Mutating an antibody Fv against a stress responsive A/B barrel domain

The starting design is an antibody Fv whose heavy chain (HC) and light chain (LC) loops sit against helices, loops and a strand of the target, a stress responsive A/B barrel domain from Actinomycetes. All structures here are computed, so every effect on binding is a prediction, not a measurement.

Target: MPVAHVVTFTFVPGTPPETIAALSDGLRAVSAACTGIESYHHGGDLGLRPGTADYAIAAVFSDRDALARYLTHPEHLRVNADFGPIIAAKSSAQFAAGHQEQKVGRP

Starting design: VH: QVQLQQSGAELVRPGTSVKISCKASGYDFDKHYLGWVKQRPGHGLEWIGDILPGSGFANYNEKFKGKATLTADTSSSTAYMQLSSLTSEDSAVYFCATHLHGKMYWGQGTTLTVSS VL: DIQMTQSSSSFSVSLGDRTTITCKASEDIEGSLAWFQQKPGNAPRLLISGAKYLETGVPSRFSGSGSGKDYTLSITSLQTEDVATYYCQQVNFARRTFGGGTKLEIK

Predicted structure:
């Protein structure tokens, strides 16, 4: 059963954009090092609504074991340790991603 | 080989200020956060704050805001912590430390004694 | 701030015994936990990163486990050189909070 994993970050106020860019590079490297990732999207919040988080990861894993390997992967733990100084808060959810709503014919 | 070399022990009077240095080598000093830790005799480890030397951006434990000021000189690869309005509660060993590629490296510690 | 709790501040153990030291986080730290050994007059020494990854040069009698909020450092066959204070540290969030330390003494 595919598993969706969604994380939001709130950064320490004043966090330099260069650190956020380095975090993105680190997450890209983690996604490339892990197996069982069906999709992996991440990036800074677009500011489309007030009260949103600063950054998000939205990923789909082939199963619970793939997610577990990702969460404990040495590269992932390295990114967490290296960028911990800018992470004020996190929020996350995991849910079953095997059911998709039918949107046939939409571009 | 990552090394963090701290300045020597300090004996100072209450109400004064002190500046402790931490000279870094063996990695890209500008691009990695460097933190400071307080250890009082018989007590545990307390995180004071972090600085990104390339930008000067610093983030502090609320307890140490107004007490500690973190700066860095990128040309000499040296981080500094200034402690102000010293009291006996500031007597401790202070460490600098950096996270680099998921691992933490420590300076040797600087003993501060505040004596009236 | 994230609170890190080591429930025992000290205890005495016999040489050769197995010893466990626990560390509890106030929030999920996603395995982003380090264990340090400190002897008087020295800087802390990194033993374990990422909750379970043993650092080069650390004896194999040390091991780490845990996930979420609950973590354990184990020492099998305790030796005299293992007499020290042991600290956990979360590195998932800013402030990189330490546990209060657990001092091992020889019985």
């Amino acid at each position: 059963m595919p598993v969706a994993h969604v994380v939001t970050f709130t950064f320490v106020p004043g966090t330099p954009p260069e650190t956020i860019a380095a975090l993105s590079d680190g997450l890209r490297a983690v996604s490339a090092a892990c197996t069982g990732i069906e999709s992996y999207h991440h990036g800074g919040d677009l500011g489309l609504r007030p009260g949103t988080a600063d950054y998000a990861i939205a990923a789909v894993f082939s199963d619970r074991d793939a997610l577990a390997r990702y969460l404990t992967h040495p590269e992932h733990l390295r990114v967490n340790a290296d960028f911990g100084p800018i992470i004020a808060a996190k929020s996350s959810a995991q849910f079953a991603a095997g059911h998709q709503e039918q949107k046939v014919g939409r571009p | 080989q990552v090394q963090l070399q701290q300045s020597g022990a300090e004996l100072v009077r209450p109400g004064t200020s002190v500046k402790i240095s931490c000279k870094a080598s063996g990695y890209d000093f500008d691009k990695h956060y460097l933190g400071w830790v307080k250890q009082r005799p018989g007590h545990g480890l307390e995180w004071i704050g972090d600085i990104l030397p390339g930008s000067g951006f610093a983030n502090y434990n609320e307890k140490f805001k107004g007490k500690a000021t973190l700066t860095a000189d990128t040309s000499s690869s040296t981080a500094y912590m200034q402690l102000s309005s010293l009291t006996s509660e500031d007597s401790a060993v202070y460490f600098c430390a950096t996270h680099l590629h998921g691992k933490m490296y420590w300076g040797q510690g600087t003993t501060l004694t505040v004596s009236s | 701030d994230i609170q890190m709790t080591q429930s025992s501040s000290s205890f005495s153990v016999s040489l050769g015994d197995r010893t466990t030291i626990t560390c509890k986080a106030s929030e999920d730290i996603e395995g982003s936990l380090a264990w340090f050994q400190q002897k008087p007059g020295n800087a802390p020494r990194l033993l374990i990163s990422g909750a379970k990854y043993l650092e080069t040069g650390v004896p194999s009698r040390f091991s780490g486990s845990g996930s979420g909020k609950d973590y354990t450092l184990s020492i099998t066959s305790l030796q005299t050189e293992d007499v020290a204070t042991y600290y956990c540290q979360q590195v998932n969030f800013a402030r990189r909070t330490f546990g209060g330390g657990t001092k091992l003494e020889i019985k």

Numbering runs sequentially along each chain, and antibody residues are marked HC or LC. HC Y33 and the second HC loop cover the target between V12 and T19, while the third HC loop hydrogen bonds to target D82 through its backbone. The third LC loop follows the target from N80 to K90, and LC E30 forms a salt bridge with target K90. Each variant is built on and compared with the reference, the best design so far.

LC G50 grazes target L77, LC F93 rests on target I87, A89 and K90, and LC A94 makes backbone hydrogen bonds with target G84 and I87. Does LC G50K+F93L+A94P damage predicted binding? It does, severely, and the complex can no longer be modeled reliably. Proline lacks a backbone NH and could disrupt those bonds, though any of the three mutations may be responsible.

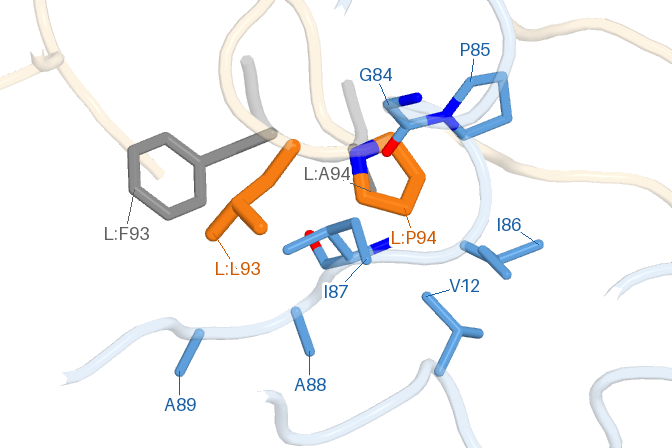
LC F93L+A94P laid onto the reference pose near target G84 to A89, with old side chains gray, new ones orange and target residues blue. Each close-up shows one of several predicted models, with close polar atoms joined by dashes; a bond that most other predictions lack is treated as absent in the text.

HC N59 lies against target V12. Does HC N59D raise, lower or preserve predicted binding? It raises it, and this variant becomes the reference. Aspartate is nearly the same shape as asparagine and keeps the same contact, so the contacts do not explain the gain.

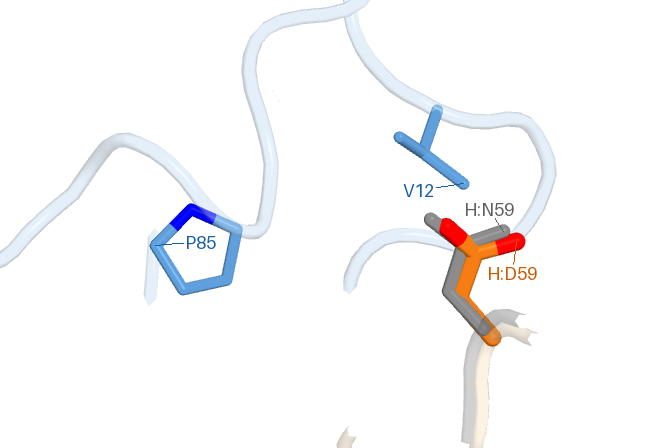
HC N59D beside target V12 and P85.

HC L52 touches target P16 and E18, HC S55 skims target P16, and LC F93 covers target I87, A89 and K90. Which way does predicted affinity move with HC L52Y+S55L plus LC F93H? Sharply downward. HC Y52 hydrogen bonds to target E18 and HC L55 meets target P16, but LC H93 keeps only target A89, and HC Y33 loses its hydrogen bond to target T19. The new contacts may not compensate for the reduced hydrophobic cover on the strand.

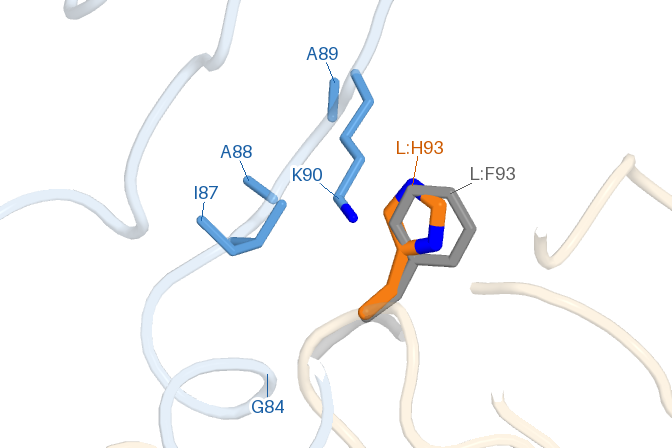
LC F93H with target G84 and I87 to K90.

HC Y33 hydrogen bonds to target T19 and rests on it, along with target P85 and I86. LC Y53 bonds to the backbone of target T72 and lies over target P74 and L77. True or false: with HC Y33F plus LC Y53R, predicted binding falls below the reference? False; it improves, and both mutations carry forward. HC F33 keeps the packing without the hydroxyl, while LC R53 only brushes target P74. Nearby, HC F57 gains contact with target V12 and HC L52 leaves target P16. Phenylalanine may suit this largely nonpolar patch, but neither mutation can be credited alone.

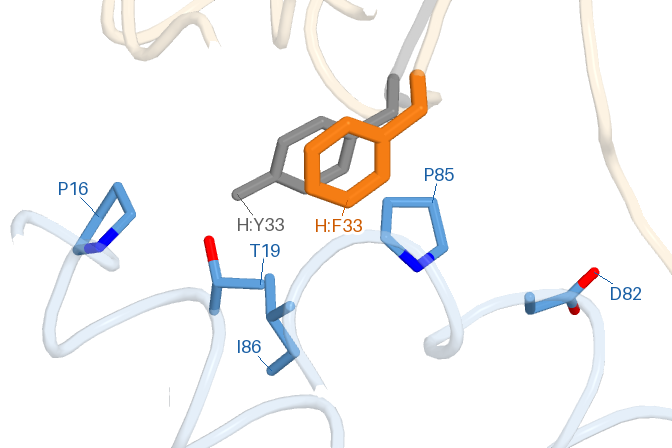
HC Y33F among target P16, T19, D82, P85 and I86.

LC S32 hydrogen bonds to target N80. Does LC S32R harm predicted binding? It does, badly, leaving no trustworthy placement of the antibody. A long, charged side chain probably cannot fit so close to the target helix.

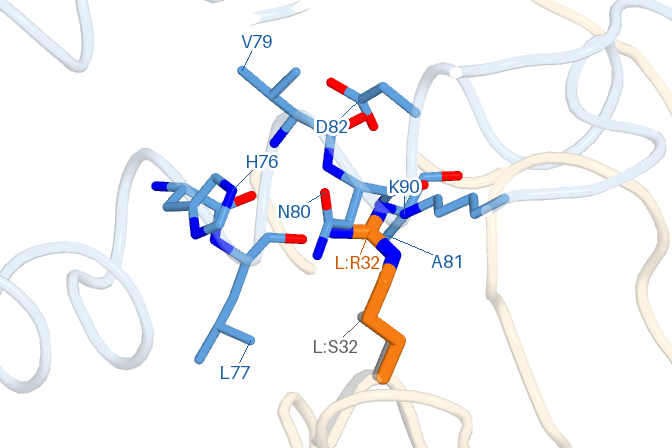
LC S32R laid onto the reference pose near target L77, N80 and A81.

HC H101 binds target D82 through its backbone. Does HC H101S strengthen, weaken or preserve predicted binding? It preserves it, and the reference stays. Serine makes the same backbone bond, suggesting that the histidine ring adds little. LC E30 also picks up a hydrogen bond to target N80.

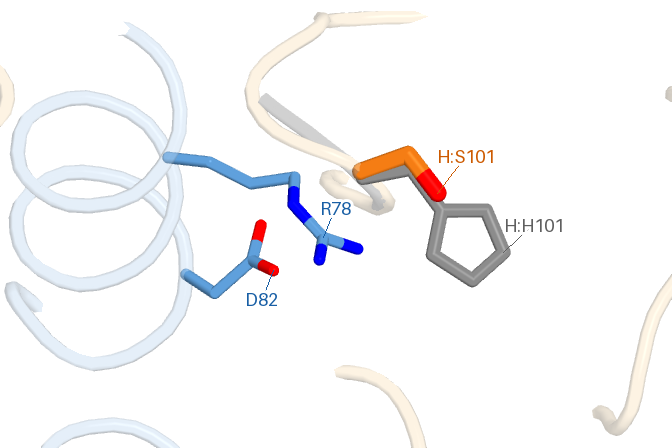
HC H101S beside target R78 and D82.

HC F57 spreads over target V12, G14, T15 and P16, and LC S32 bonds to target N80. Where does predicted affinity go with HC F57P plus LC S32D? Far down, with no dependable model of the complex. Proline removes a broad aromatic surface, and aspartate puts a charge against the helix; either could be costly.

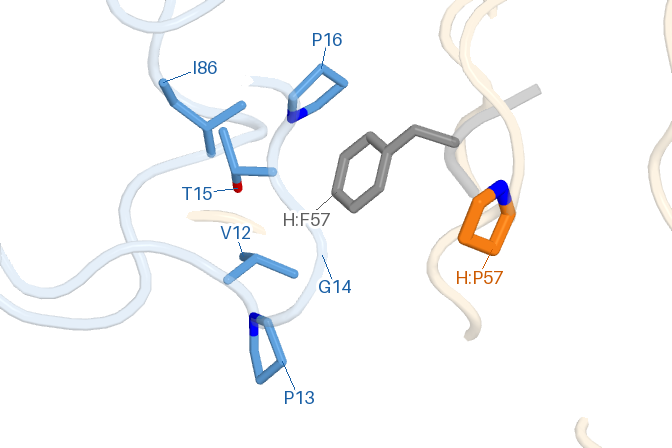
HC F57P with target V12 to P16 and I86.

HC S55 makes only light contact with target P16 and E18. True or false: HC S55A is predicted to bind less well than the reference? False; it binds about as well and is not kept. Alanine still skims target P16, and LC N92 gains a hydrogen bond to target N80. The serine hydroxyl seems dispensable at this edge.

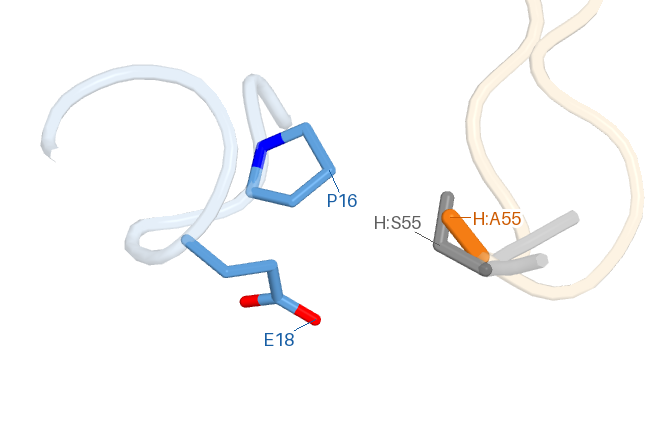
HC S55A near target P16 and E18.

HC L52 now rests on target T19, HC H99 meets target A81, and HC L100 grazes target D82. Does HC L52A+H99K+L100S damage predicted binding? It does, heavily. HC A52 and S100 make no lasting target contact, and HC K99 only skims target A81 and D82. The backbone bonds from HC H101 and G102 to target D82 disappear, suggesting that the loop has shifted off its anchor.

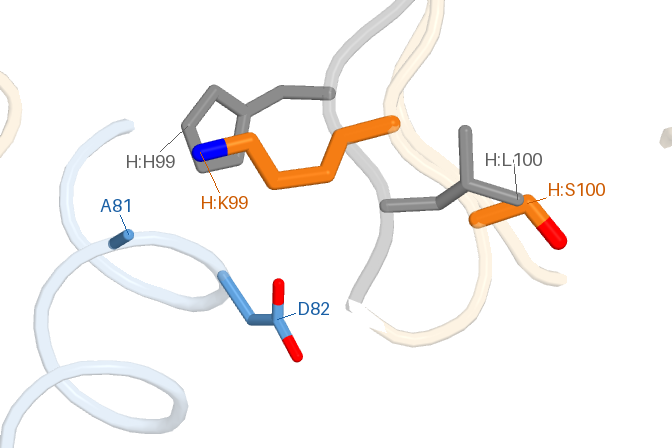
HC H99K+L100S beside target A81 and D82.

HC H101 offers its backbone to target D82, and LC V91 sits against target A81. Does HC H101S plus LC V91Q raise, lower or preserve predicted binding? It preserves it, so the reference is unchanged. Both contacts survive, HC H99 reaches target D82, and LC S32 loses its bond to target N80. These small shifts may offset one another.

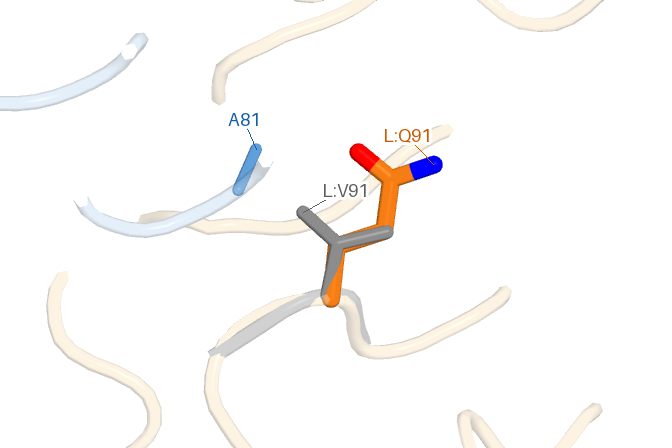
LC V91Q beside target A81.

HC H99 leans on target A81. Which direction does predicted affinity take with HC H99K alone? Downward. Lysine keeps that contact, but HC H101 loses its backbone bond to target D82. A positive charge might seem a natural partner for that aspartate, yet lysine appears to unsettle the loop that holds it.

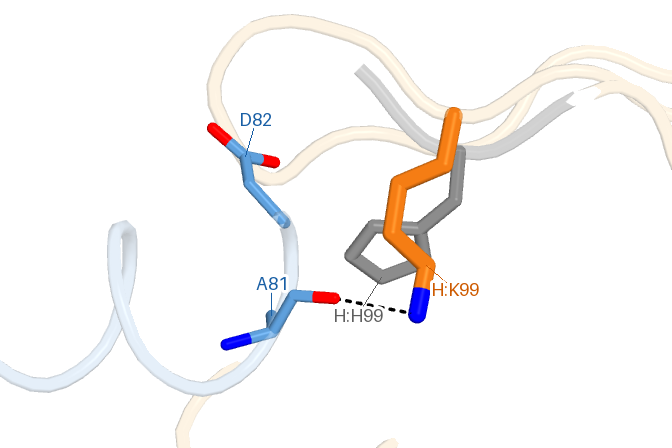
HC H99K with target A81 and D82.

HC F33 contacts target T19, P85 and I86, LC S32 bonds to target N80, and LC F93 lies along target I87, A89 and K90. True or false: HC F33W plus LC S32N+F93R weakens predicted binding? True, and greatly; no credible bound arrangement emerges. Tryptophan may crowd its site and arginine may be repelled by target K90, but the effects cannot be separated.

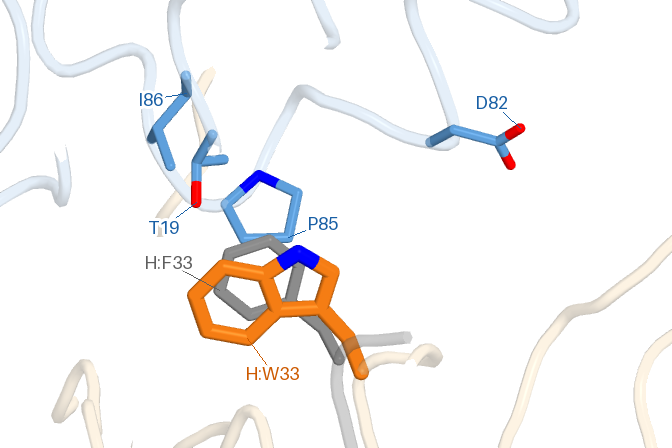
HC F33W laid onto the reference pose among target T19, D82, P85 and I86.

HC F57 covers the target loop from V12 to P16, and HC D59 also touches target V12. Does HC F57A+D59S hurt predicted binding? It does, by a wide margin. HC A57 just reaches target G14, and HC S59 brushes target V12 and P85. HC L52 regains target P16, but HC F33 loses target T19. The smaller side chains probably leave too much of this loop uncovered.

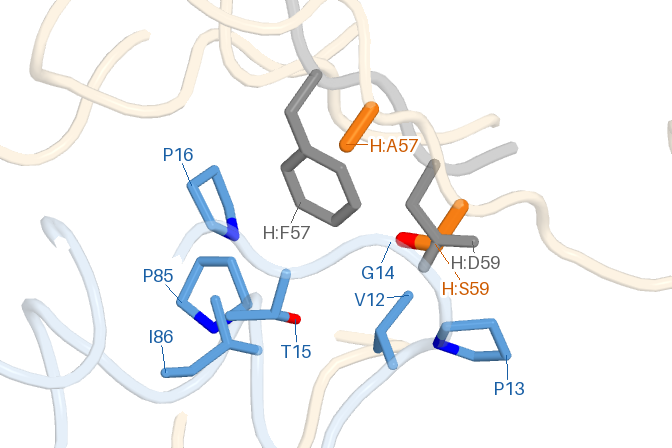
HC F57A+D59S with target V12 to P16, P85 and I86.

HC H99 touches target A81, LC G31 grazes target L77, and LC S32 hydrogen bonds to target N80. Does HC H99Q plus LC G31M+S32V raise, lower or preserve predicted binding? It raises it, and all three enter the reference. HC Q99 contacts target A81 and D82, LC M31 lightly meets target T72 and L77, and LC V32 trades the hydrogen bond for packing against target N80 and A81. Compact valine and neutral glutamine plausibly fit this helix better than arginine and lysine did, though the gain belongs to the set.

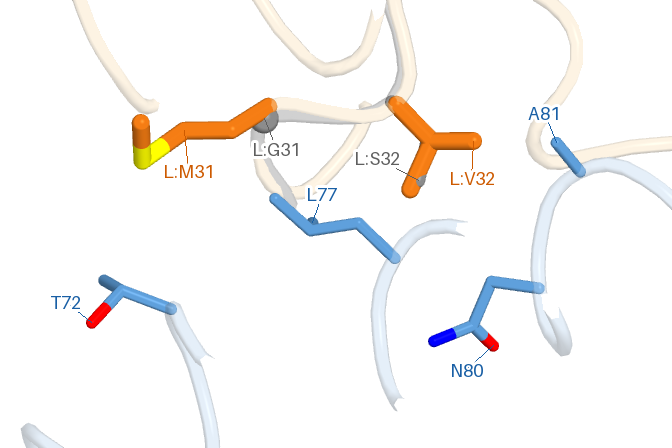
LC G31M+S32V with target T72, L77, N80 and A81.

HC H101 still binds target D82 through its backbone. Which way does predicted affinity move with HC H101S on this reference? Essentially nowhere, and histidine stays. The bond persists, again suggesting that the backbone does the work here.

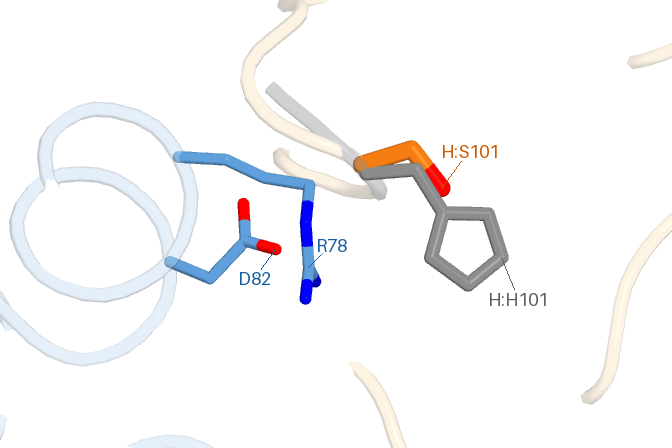
HC H101S near target R78 and D82.

HC G102 makes a backbone bond to target D82, and LC R96 rests on target P85. True or false: HC G102E plus LC R96W is predicted to bind less well than the reference? True, far less well, and its position on the target becomes uncertain. Glutamate brings bulk and negative charge next to target D82, while tryptophan may be too broad for the space by target P85.

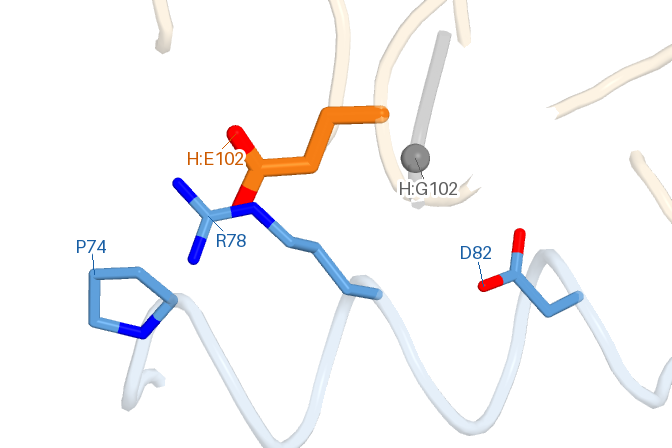
HC G102E laid onto the reference pose near target P74, R78 and D82.

LC R53 sits near the like charge of target R78, and LC F93 covers target I87, A89 and K90. Does LC R53Y+F93W damage predicted binding? It does. LC Y53 recovers its original contacts, and HC Q99 gains a bond to the backbone of target A81. However, LC W93 exchanges target I87 for A88, and LC R96 loses target P85. The larger ring may displace the third LC loop, although it is not tested alone.

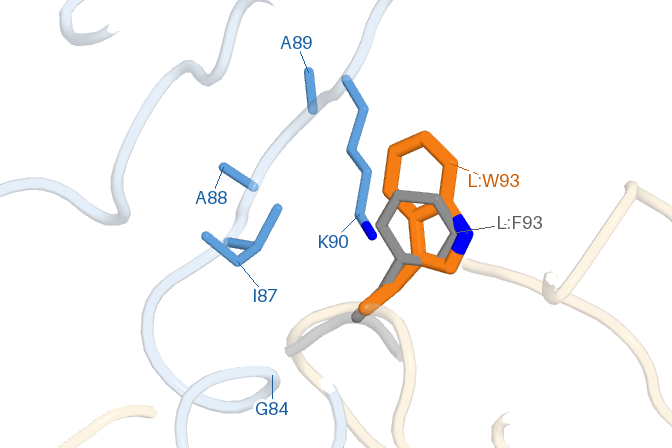
LC F93W with target G84 and I87 to K90.

LC M31 brushes target T72 and L77, and LC G50 grazes target L77. Does LC M31N+G50A raise, lower or preserve predicted binding? It preserves it and is not adopted. LC N31 skims target L77, while LC A50 sits more firmly against it. This rim seems to tolerate modest changes.

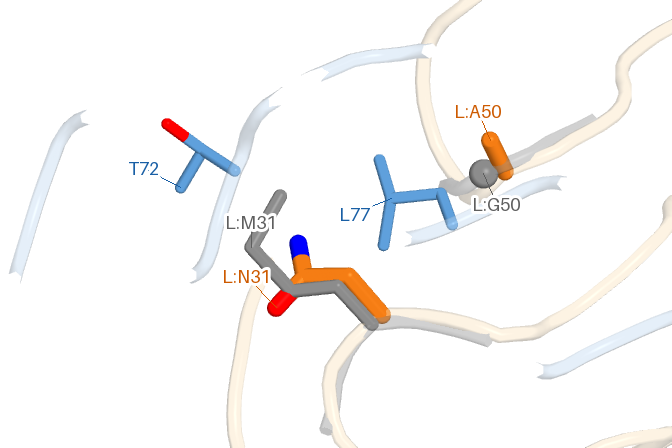
LC M31N+G50A beside target T72 and L77.

The best design carries HC Y33F+N59D+H99Q and LC G31M+S32V+Y53R. It has a confidently modeled interface and is predicted to bind far better than the start.

Final design: VH: QVQLQQSGAELVRPGTSVKISCKASGYDFDKHFLGWVKQRPGHGLEWIGDILPGSGFADYNEKFKGKATLTADTSSSTAYMQLSSLTSEDSAVYFCATQLHGKMYWGQGTTLTVSS VL: DIQMTQSSSSFSVSLGDRTTITCKASEDIEMVLAWFQQKPGNAPRLLISGAKRLETGVPSRFSGSGSGKDYTLSITSLQTEDVATYYCQQVNFARRTFGGGTKLEIK

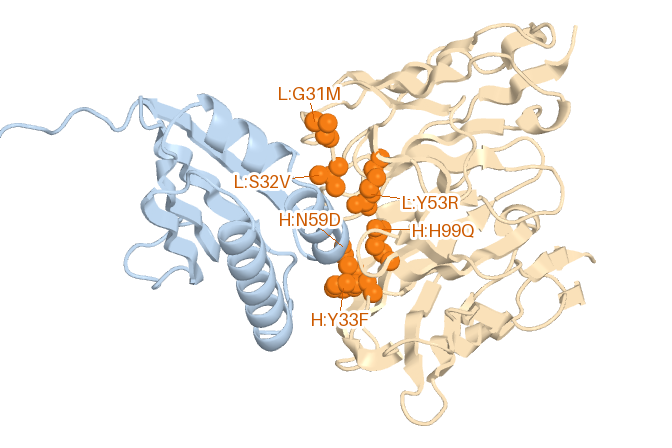
The final complex, with the target pale blue, the antibody pale orange and side chains that differ from the start as orange spheres.

The predictions favor aromatic cover on three target patches: HC F33 on target T19, P85 and I86, HC F57 on the target's V12 to P16 loop, and LC F93 on target I87, A89 and K90. Every variant replacing one of these phenylalanines fares worse, though always with other mutations present. Aspartate is preferred over asparagine at HC 59. Against target N80 to D82, the best combination uses compact LC V32 and neutral HC Q99.

The predictions also favor keeping the backbone bonds from HC 101 and G102 to target D82 and from LC A94 to target G84 and I87, along with LC E30 and N92 at target K90 and LC R96 on target P85. HC 55 and 101 and LC 31, 50 and 91 tolerate the modest replacements tried. The clearest choices to avoid are arginine at LC 32 and lysine at HC 99, with proline at LC 94 and glutamate at HC 102 also suspect.